Nanobody changes at the surface of an ASCH domain

The nanobody covers a patch of an ASCH domain-containing protein from Micrococcales that has three parts: a helix with the loop that follows it, a valine-bearing strand, and a loop later in the chain.

Target sequence: MSPDVAPDAAAPADLTAAARLWRAYLDASGDPDGPWTVDRFAVTAAYATEIAAWVRTRGKRTTCDLVTSYLAGRGHVPEVGDRWVLVDGDGAPVHVLRTTHVRVGVLDDGDEAFALAEGDGSYDAWRAAHLDYLGELCVGRGEVFDPAATPVVLETFEVLASAPEQEPVPGQETGPGRVG

Starting nanobody: QVQLVESGGGLVQAGDSLRLSCAASGRTDGIELMAWFRQAPGKEREFVAAIFWKNGSTYYADSVRGRFTISKDNAKNTVNLRMNSLKSEDTAIYYCAALVNDEDDDEDDGYMRIYWGQGTQVTVSS

Predicted structure:
């Protein structure tokens, strides 16, 4: 029997489906082709799916992550103009996004407007969730998260395109043909 | 355009101290943060220490906290890493990095670039 990935771990990104969403975006928009990447907002499958849905349901337009996540190895800090495909916890592409603003600071530099645009519902909810999430990341890397000292990237983005939502099956075989 | 040049690496014995420097030149007005990373053979590059350029706040990896000190010299646009109580596991190429906010035009508000130095070798013999 194959070993299972832990039930709460996010699945690998479906790069074939992401490339199809990218091509659909280019075709619909007329925007020039260029470099793009794939990413998600969280590491657990349920949270990654929930947070990705906030782009549509809560108007999520900001995100925050550790500077060390970008600089380790050969990573890059997001730059204004970068385009990327957001995937959910199943690895399914959901949006094409463009970074529109980037600031390096600490978590406590996130003001109320930034926090509300993350979609958590309040500044306090946003701060608590990020203390938990970024704290766990730091432990895994031999760091200790400090909301007043740990360098983070505070990023704003816009939505360029969205994948079609999965519709309920209507009792016929006209399903979406999508992979998960 | 920022260039970073590291210096101060070398071969030392376990327990010794060493001081690395990284000099930034070019368009340095937008430096937000400078950092040291290191990469041992066959391993991924890992974070060592960072300093926010404006307020001097520092941040360290656990493996070096209490042994390493990052500091800056604003007059020389230089960041330093004093490494005390060196261990064989500190052997690596040490890289300086700078995160620079390029605000030289109106269309790129919040534009951020990473610059890396060439690296300097630190070898700690047991």
């Amino acid at each position: 029997m194959s070993p299972d990935v832990a039930p709460d771990a996010a699945a690998p990104a479906d790069l074939t489906a992401a490339a199809r969403l990218w091509r659909a975006y280019l075709d619909a928009s007329g925007d020039p082709d260029g470099p793009w990447t794939v990413d998600r907002f969280a590491v657990t499958a349920a949270y990654a799916t929930e947070i990705a849905a906030w782009v549509r349901t809560r108007g999520k337009r900001t995100t925050c992550d550790l500077v060390t996540s970008y600089l380790a190895g050969r990573g890059h800090v997001p730059e204004v103009g970068d385009r990327w495909v957001l995937v959910d916890g199943d690895g399914a592409p959901v949006h094409v996004l463009r970074t529109t603003h980037v600031r390096v600071g600490v978590l406590d530099d996130g003001d109320e407007a930034f926090a509300l645009a993350e979609g958590d519902g309040s500044y306090d909810a946003w701060r608590a969730a990020h203390l938990d999430y970024l704290g766990e990341l730091c432990v895994g890397r031999g760091e200790v998260f400090d909301p007043a000292a740990t360098p983070v990237v505070l990023e704003t983005f816009e939505v360029l395109a969205s994948a079609p939502e999965q519709e309920p099956v209507p009792g016929q075989e006209t399903g979406p043909g999508r992979v998960g | 355009q920022v260039q970073l040049v590291e210096s101060g690496g070398g071969l030392v014995q376990a327990g010794d101290s060493l001081r690395l420097s990284c000099a930034a030149s070019g368009r340095t007005d937008g430096i937000e943060l400078m950092a040291w990373f290191r990469q041992a053979p066959g391993k991924e590059r890992e974070f060592v220490a960072a300093i926010f350029w404006k307020n001097g706040s520092t941040y360290y990896a656990d493996s070096v906290r209490g042994r390493f000190t990052i500091s800056k010299d604003n007059a020389k646009n230089t960041v330093n890493l004093r490494m005390n109580s060196l261990k064989s596991e500190d052997t690596a190429i040490y890289y300086c990095a700078a995160l620079v906010n390029d605000e030289d035009d109106d269309e790129d508000d919040g534009y951020m670039r990473i610059y890396w130095g060439q690296g300097t070798q630190v070898t700690v013999s047991s």

The binder's framework lies against the target helix at T68 and L71. CDR3 reaches target V67, V77, E79 and the strand at V102 and V104, while CDR2 covers G105, V106 and the loop from E143 to P151. Each chain is numbered sequentially, without an antibody scheme.

All structures and outcomes here are computed rather than measured, so real binding may differ. Every change is in the binder, and each mutant is compared with the baseline, the best design up to that point.

Mutant 1. What happens with T58→I + R113→K, where T58 in CDR2 grazes target A149 and R113 in CDR3 forms a salt bridge with target E79?

Result: The pair is predicted to impair binding severely, and no reliable bound structure emerges. Lysine keeps the positive charge while isoleucine removes a hydroxyl, but this mutant cannot separate their effects.

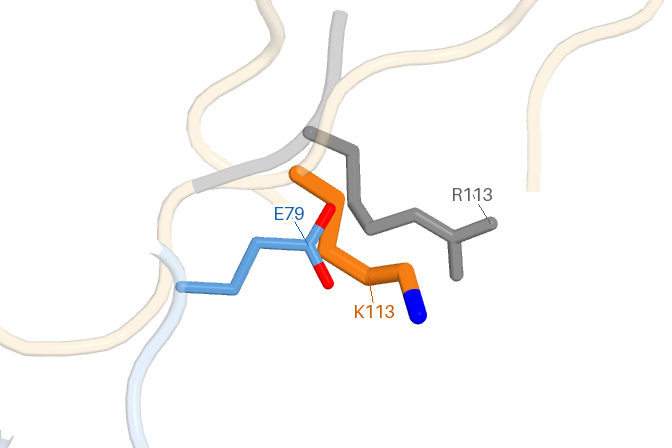
R113→K near target E79, with the old side chain in gray, the new one in orange and target residues in blue. These views use one predicted model apiece and draw its polar contacts as dashes; the text counts only contacts that most of the models share.

Mutant 2. How does Y111→K fare, replacing a CDR3 tyrosine that rests against target E79?

Result: It is predicted to improve binding and becomes the baseline. K111 only brushes target V80, so direct contacts do not explain the gain. A positive charge may suit the neighborhood of the acidic E79.

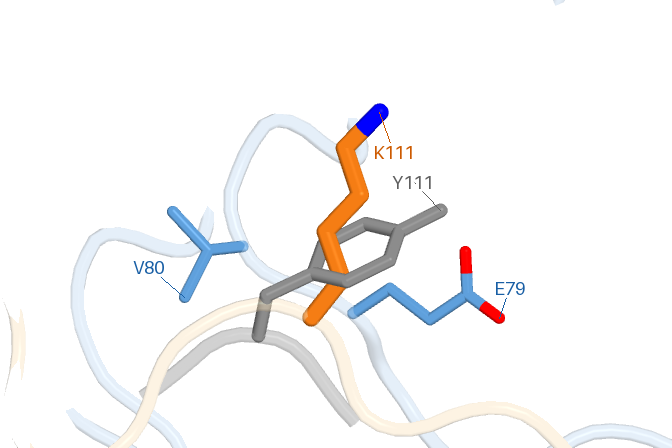
Y111→K beside target E79 and V80.

Mutant 3. In CDR2, Y59 hydrogen bonds to target E143 and the V144 backbone, and lies against E143, A149, T150 and P151. D109 in CDR3 touches target H101. What does Y59→F + D109→N do?

Result: These changes are computed to be highly unfavorable, leaving the binder's placement uncertain. Phenylalanine lacks the hydroxyl that lets tyrosine form side-chain hydrogen bonds, a plausible cause, though the charge lost at 109 may also matter.

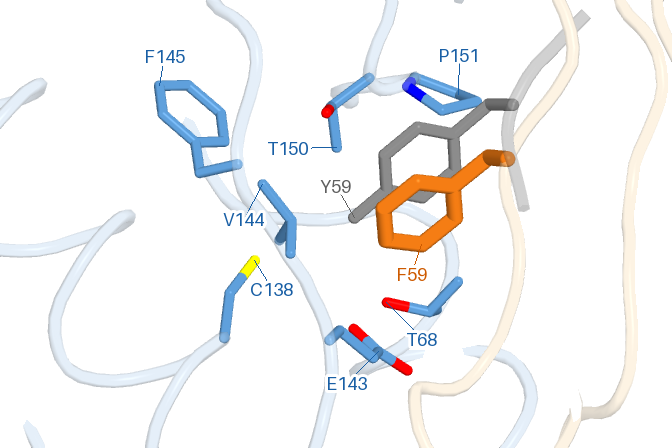
Y59→F among target E143, V144, T150 and P151.

Mutant 4. What is the effect of L99→S, at a CDR3 leucine that contacts target V67 and V104?

Result: Serine is predicted to diminish binding sharply, with no dependable model of the complex. A small polar side chain probably leaves these nonpolar valines poorly covered.

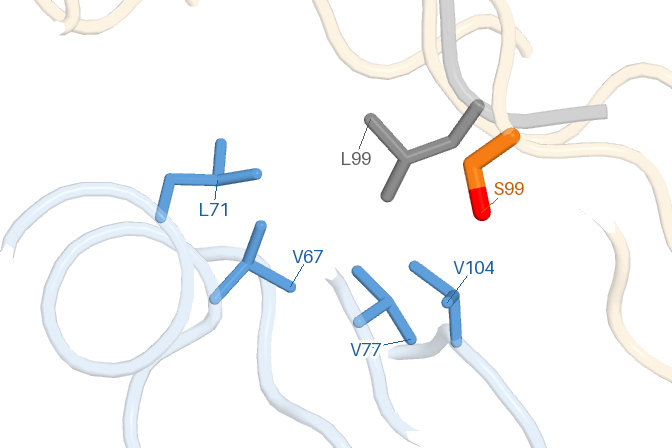
L99→S with target V67, L71, V77 and V104.

Mutant 5. What follows from F52→H, where the CDR2 phenylalanine lies across target G105, V106 and P151?

Result: The change is predicted to be very damaging, and the binder cannot be placed with confidence. Histidine keeps a flat ring, but it may be too small and polar for this patch.

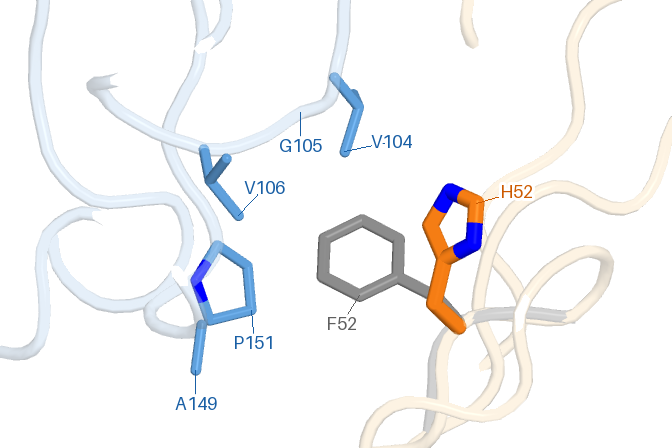
F52→H, overlaid on the baseline pose, near target G105, V106 and P151.

Mutant 6. How does Y59→T + D109→W compare, given the hydrogen bonds from Y59 to target E143 and V144 and the contact of D109 with target H101?

Result: Predicted binding is greatly impaired. T59 still bonds to E143 and meets target T68, while W109 skims target V80 and H101. The binder shifts, parting its L33 from target P151 and its F52 from target V106. Threonine may be too short to fill the tyrosine's place, although the bulky tryptophan could contribute.

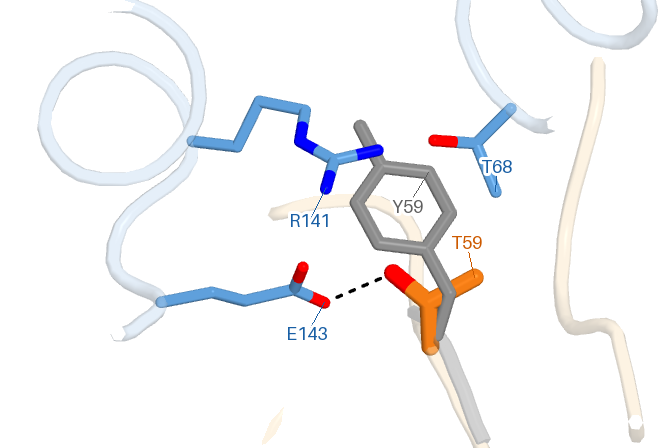
Y59→T near target T68, R141 and E143, with the old binder overlaid on the new pose.

Mutant 7. What comes of L33→M + R113→Y, when L33 in CDR1 touches target P151 and R113 pairs with target E79?

Result: The combination is computed to be strongly unfavorable. M33 keeps P151 and adds target V67, but Y113 hardly reaches E79. The binder moves, and its F47 trades target T68 and E143 for L71 and A72. Either the longer methionine or the tyrosine could be behind the displacement.

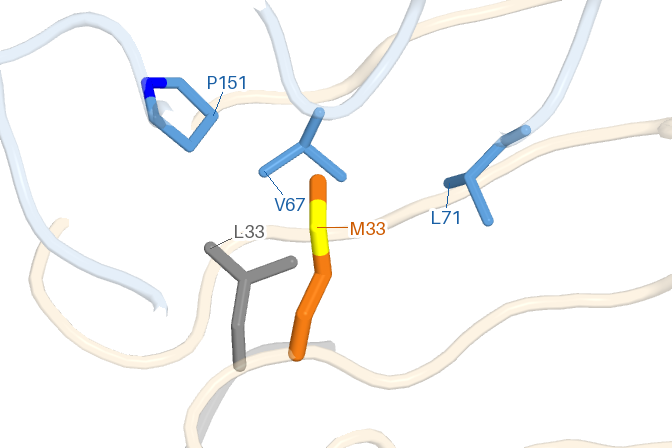
L33→M with target V67, L71 and P151.

Mutant 8. N55 in CDR2 has no lasting contact with the target, and M112 in CDR3 sits against target V104. What does N55→S + M112→R do?

Result: Together they are predicted to boost binding, and both enter the baseline. S55 likewise makes no steady contact, while R112 lies along target V77, V102 and V104 and hydrogen bonds to the V102 backbone. This may outweigh losses that include the salt bridge from binder R113 to target E79, though neither change is tested alone.

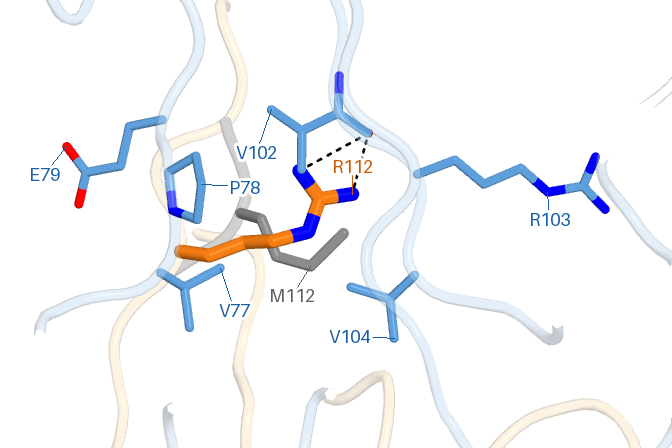
M112→R among target V77, E79, V102 and V104.

Mutant 9. How does F52→T fare, now that the ring covers target V104 as well as G105, V106 and P151?

Result: Threonine is predicted to be highly damaging, and no trustworthy arrangement of the two proteins appears. Its short, partly polar side chain probably cannot replace the broad nonpolar face of the ring.

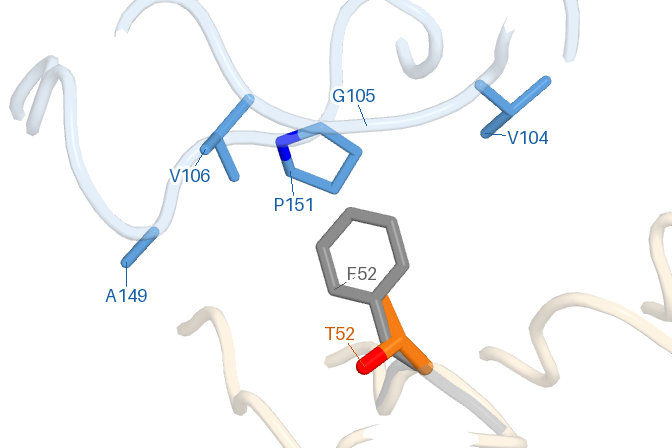
F52→T, overlaid on the baseline pose, beside target V104, G105, V106 and P151.

Mutant 10. What happens with L99→Y, where the leucine currently touches target V77 and V104?

Result: This is predicted to impair binding heavily, with no convincing bound structure. Tyrosine may be too bulky for the space. Taken with the serine mutant, this suggests a need for a medium-sized nonpolar side chain.

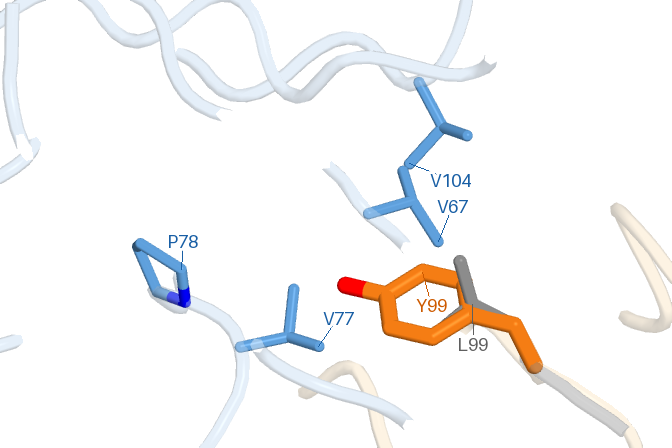
L99→Y, overlaid on the baseline pose, near target V67, V77 and V104.

Mutant 11. What is the effect of I114→A, which shortens a CDR3 side chain resting on target Y70 and L71?

Result: Alanine is computed to be favorable and is carried forward. A114 touches target H76, and the binder's framework W116 now meets target G75 and hydrogen bonds to its backbone, though some contacts elsewhere lapse. Less bulk may let this target loop settle closer to the tryptophan.

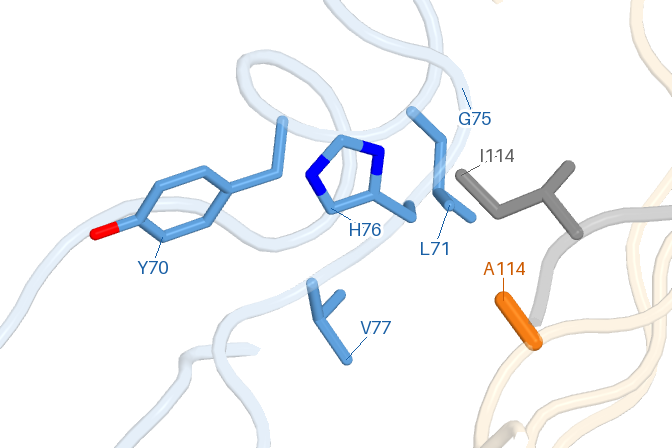
I114→A with target Y70, L71, G75 and H76.

Mutant 12. F52 covers target G105, V106 and P151, while Y59 bonds to target E143 and lies along A149, T150 and P151. What follows from F52→Y + Y59→W?

Result: The pair is predicted to diminish binding greatly, and the binder's position is unresolved. Both side chains grow, so crowding around P151 is possible, but either change might be enough.

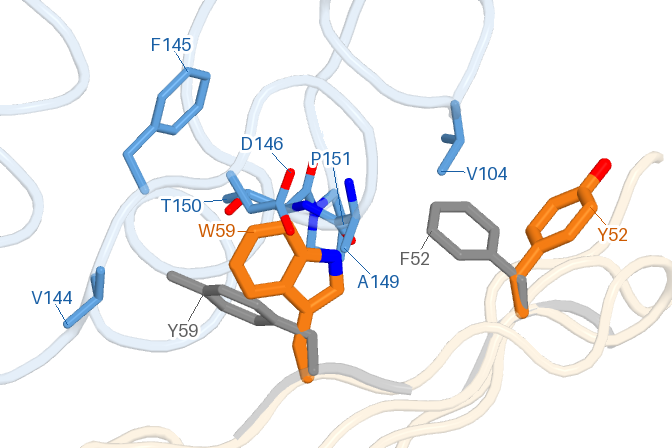
F52→Y + Y59→W, overlaid on the baseline pose, near target V104, V144, T150 and P151.

Mutant 13. What about Y59→W + L99→Y, with Y59 on that same target loop and L99 against target V67, L71, V77 and V104?

Result: The computed effect is very unfavorable, again without a reliable complex. L99→Y has already had a similar effect alone, so this says little about tryptophan at 59.

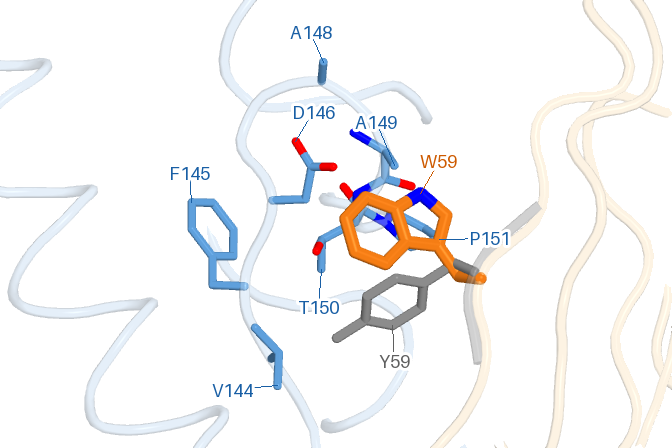
Y59→W, overlaid on the baseline pose, beside target V144, A149, T150 and P151.

Mutant 14. How does Y59→N + K111→Y compare, where Y59 bonds to target E143 and K111 lightly touches target E79?

Result: These changes are predicted to be severely damaging. N59 hydrogen bonds to target T150 and touches P151 but loses E143 and A149, and Y111 just grazes target V80. Asparagine seems too short to span the loop, and undoing the earlier change at 111 may add to the cost.

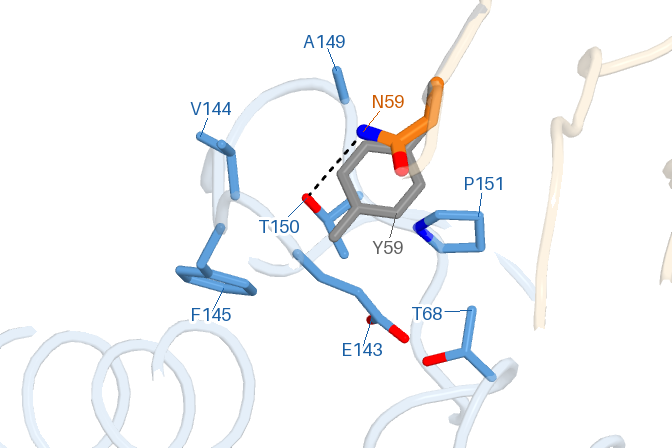
Y59→N among target E143, A149, T150 and P151.

Mutant 15. What does Y59→H do alone, replacing the tyrosine that spans target E143, A149, T150 and P151?

Result: Histidine is predicted to impair binding strongly. It keeps contact with T150 and P151 and hydrogen bonds to T150, but no longer engages E143 or A149. This single change shows that the position matters in the predictions, probably because tyrosine reaches both sides of the loop.

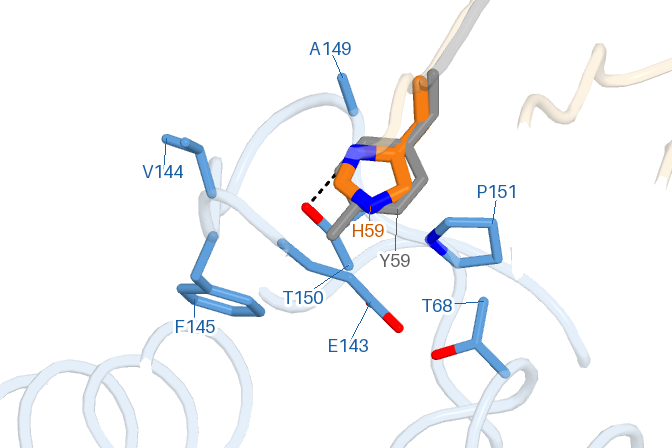
Y59→H with target E143, V144, T150 and P151.

Mutant 16. What comes of F52→Y alone, adding a hydroxyl to the ring over target G105, V106 and P151?

Result: Even this small addition is computed to be highly unfavorable, and no clear binding position is found. The hydroxyl may crowd the site or be buried without a partner. Like histidine and threonine, tyrosine brings polarity to an apparently nonpolar spot.

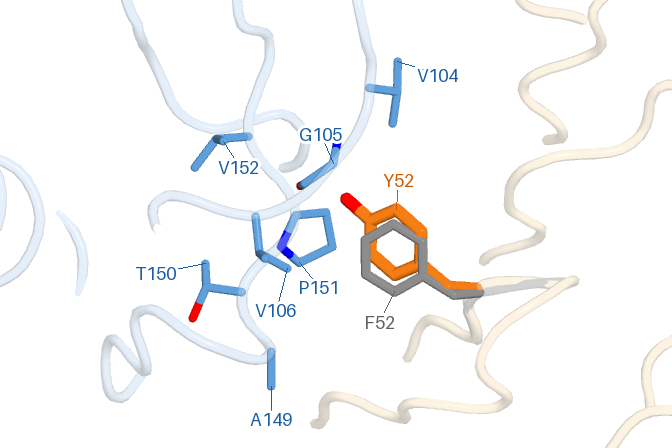
F52→Y, overlaid on the baseline pose, near target G105, V106 and P151.

Mutant 17. In the current baseline, R112 only skims target E79, while R113 contacts target V77, E79 and V102 and bonds to E79 through its own backbone. What happens with R112→L + R113→K?

Result: The pair is predicted to be advantageous and becomes the baseline. L112 nestles against target V77, V102, R103 and V104, with a backbone-to-backbone hydrogen bond to V102, and K113 rests on E79. Binder R45 and Y59 gain bonds to the backbones of target L71 and V144, respectively. Leucine plausibly suits the valines, though its share is not isolated. Since R113→K is accommodated here, T58→I becomes the likelier culprit in mutant 1, although the surrounding sequence differs.

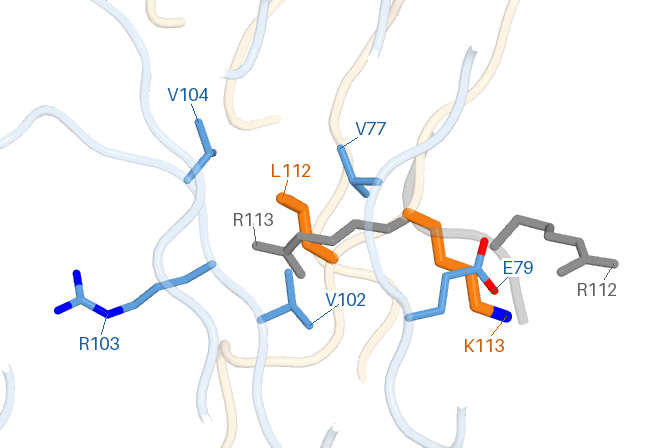
R112→L + R113→K near target V77, E79, V102 and V104, with the old binder overlaid on the new pose.

Mutant 18. How does E32→Q + Y59→K fare, where E32 in CDR1 touches target V104 and Y59 bonds to target E143 and V144 while covering A149, T150 and P151?

Result: Predicted binding is sharply diminished. Q32 stays on V104, and K59 forms a salt bridge with E143 and touches target T68. The binder shifts, however, breaking the contact of its L33 with target P151 and the bond from its R45 to target L71. A charge pair seems a poor substitute for the ring's packing, though E32→Q may play a part.

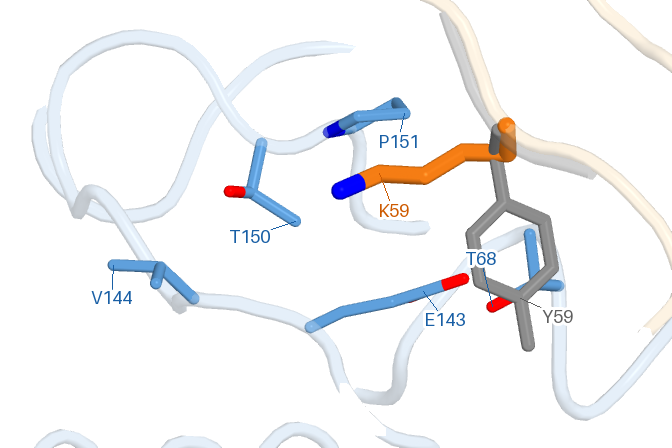
Y59→K near target T68, E143 and P151, with the old binder overlaid on the new pose.

The best design overall is mutant 17, which is predicted to improve binding greatly over the start. Its net changes are N55→S + Y111→K + M112→L + R113→K + I114→A.

Final nanobody: QVQLVESGGGLVQAGDSLRLSCAASGRTDGIELMAWFRQAPGKEREFVAAIFWKSGSTYYADSVRGRFTISKDNAKNTVNLRMNSLKSEDTAIYYCAALVNDEDDDEDDGKLKAYWGQGTQVTVSS

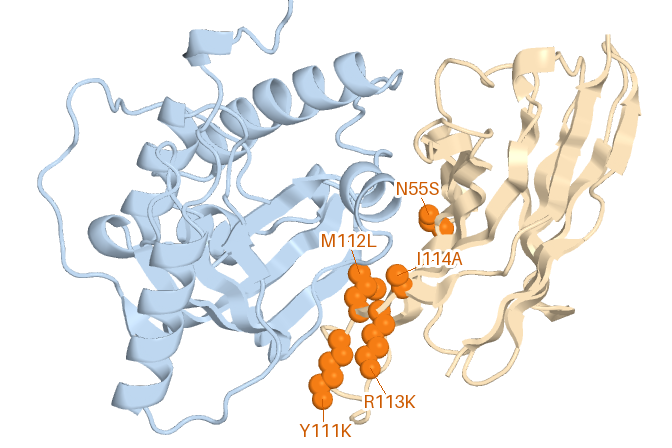
The whole final complex, with the target in pale blue, the binder in pale orange and the side chains that differ from the start as orange spheres.

Against this target, the predictions favor keeping three binder anchors. Position 52 suits phenylalanine, a nonpolar ring over target G105, V106 and P151. Position 59 suits tyrosine, which covers target A149 to P151 while hydrogen bonding to E143 and the V144 backbone. Position 99 suits leucine, a medium-sized nonpolar side chain among target V67, L71 and V104. The binder's framework residues F37, R45, F47, D62 and W116 add contacts, but none is varied here.

The room for predicted gains lies mainly in CDR3. The favored combination is lysine at 111, leucine at 112 against the target's valines, lysine at 113 beside target E79 and a small residue at 114, with the backbone from 110 to 112 hydrogen bonding to target V102. The predictions argue against polar groups at 52, against a small polar or bulky aromatic residue at 99, and against giving up the tyrosine at 59, even for a new hydrogen bond or salt bridge.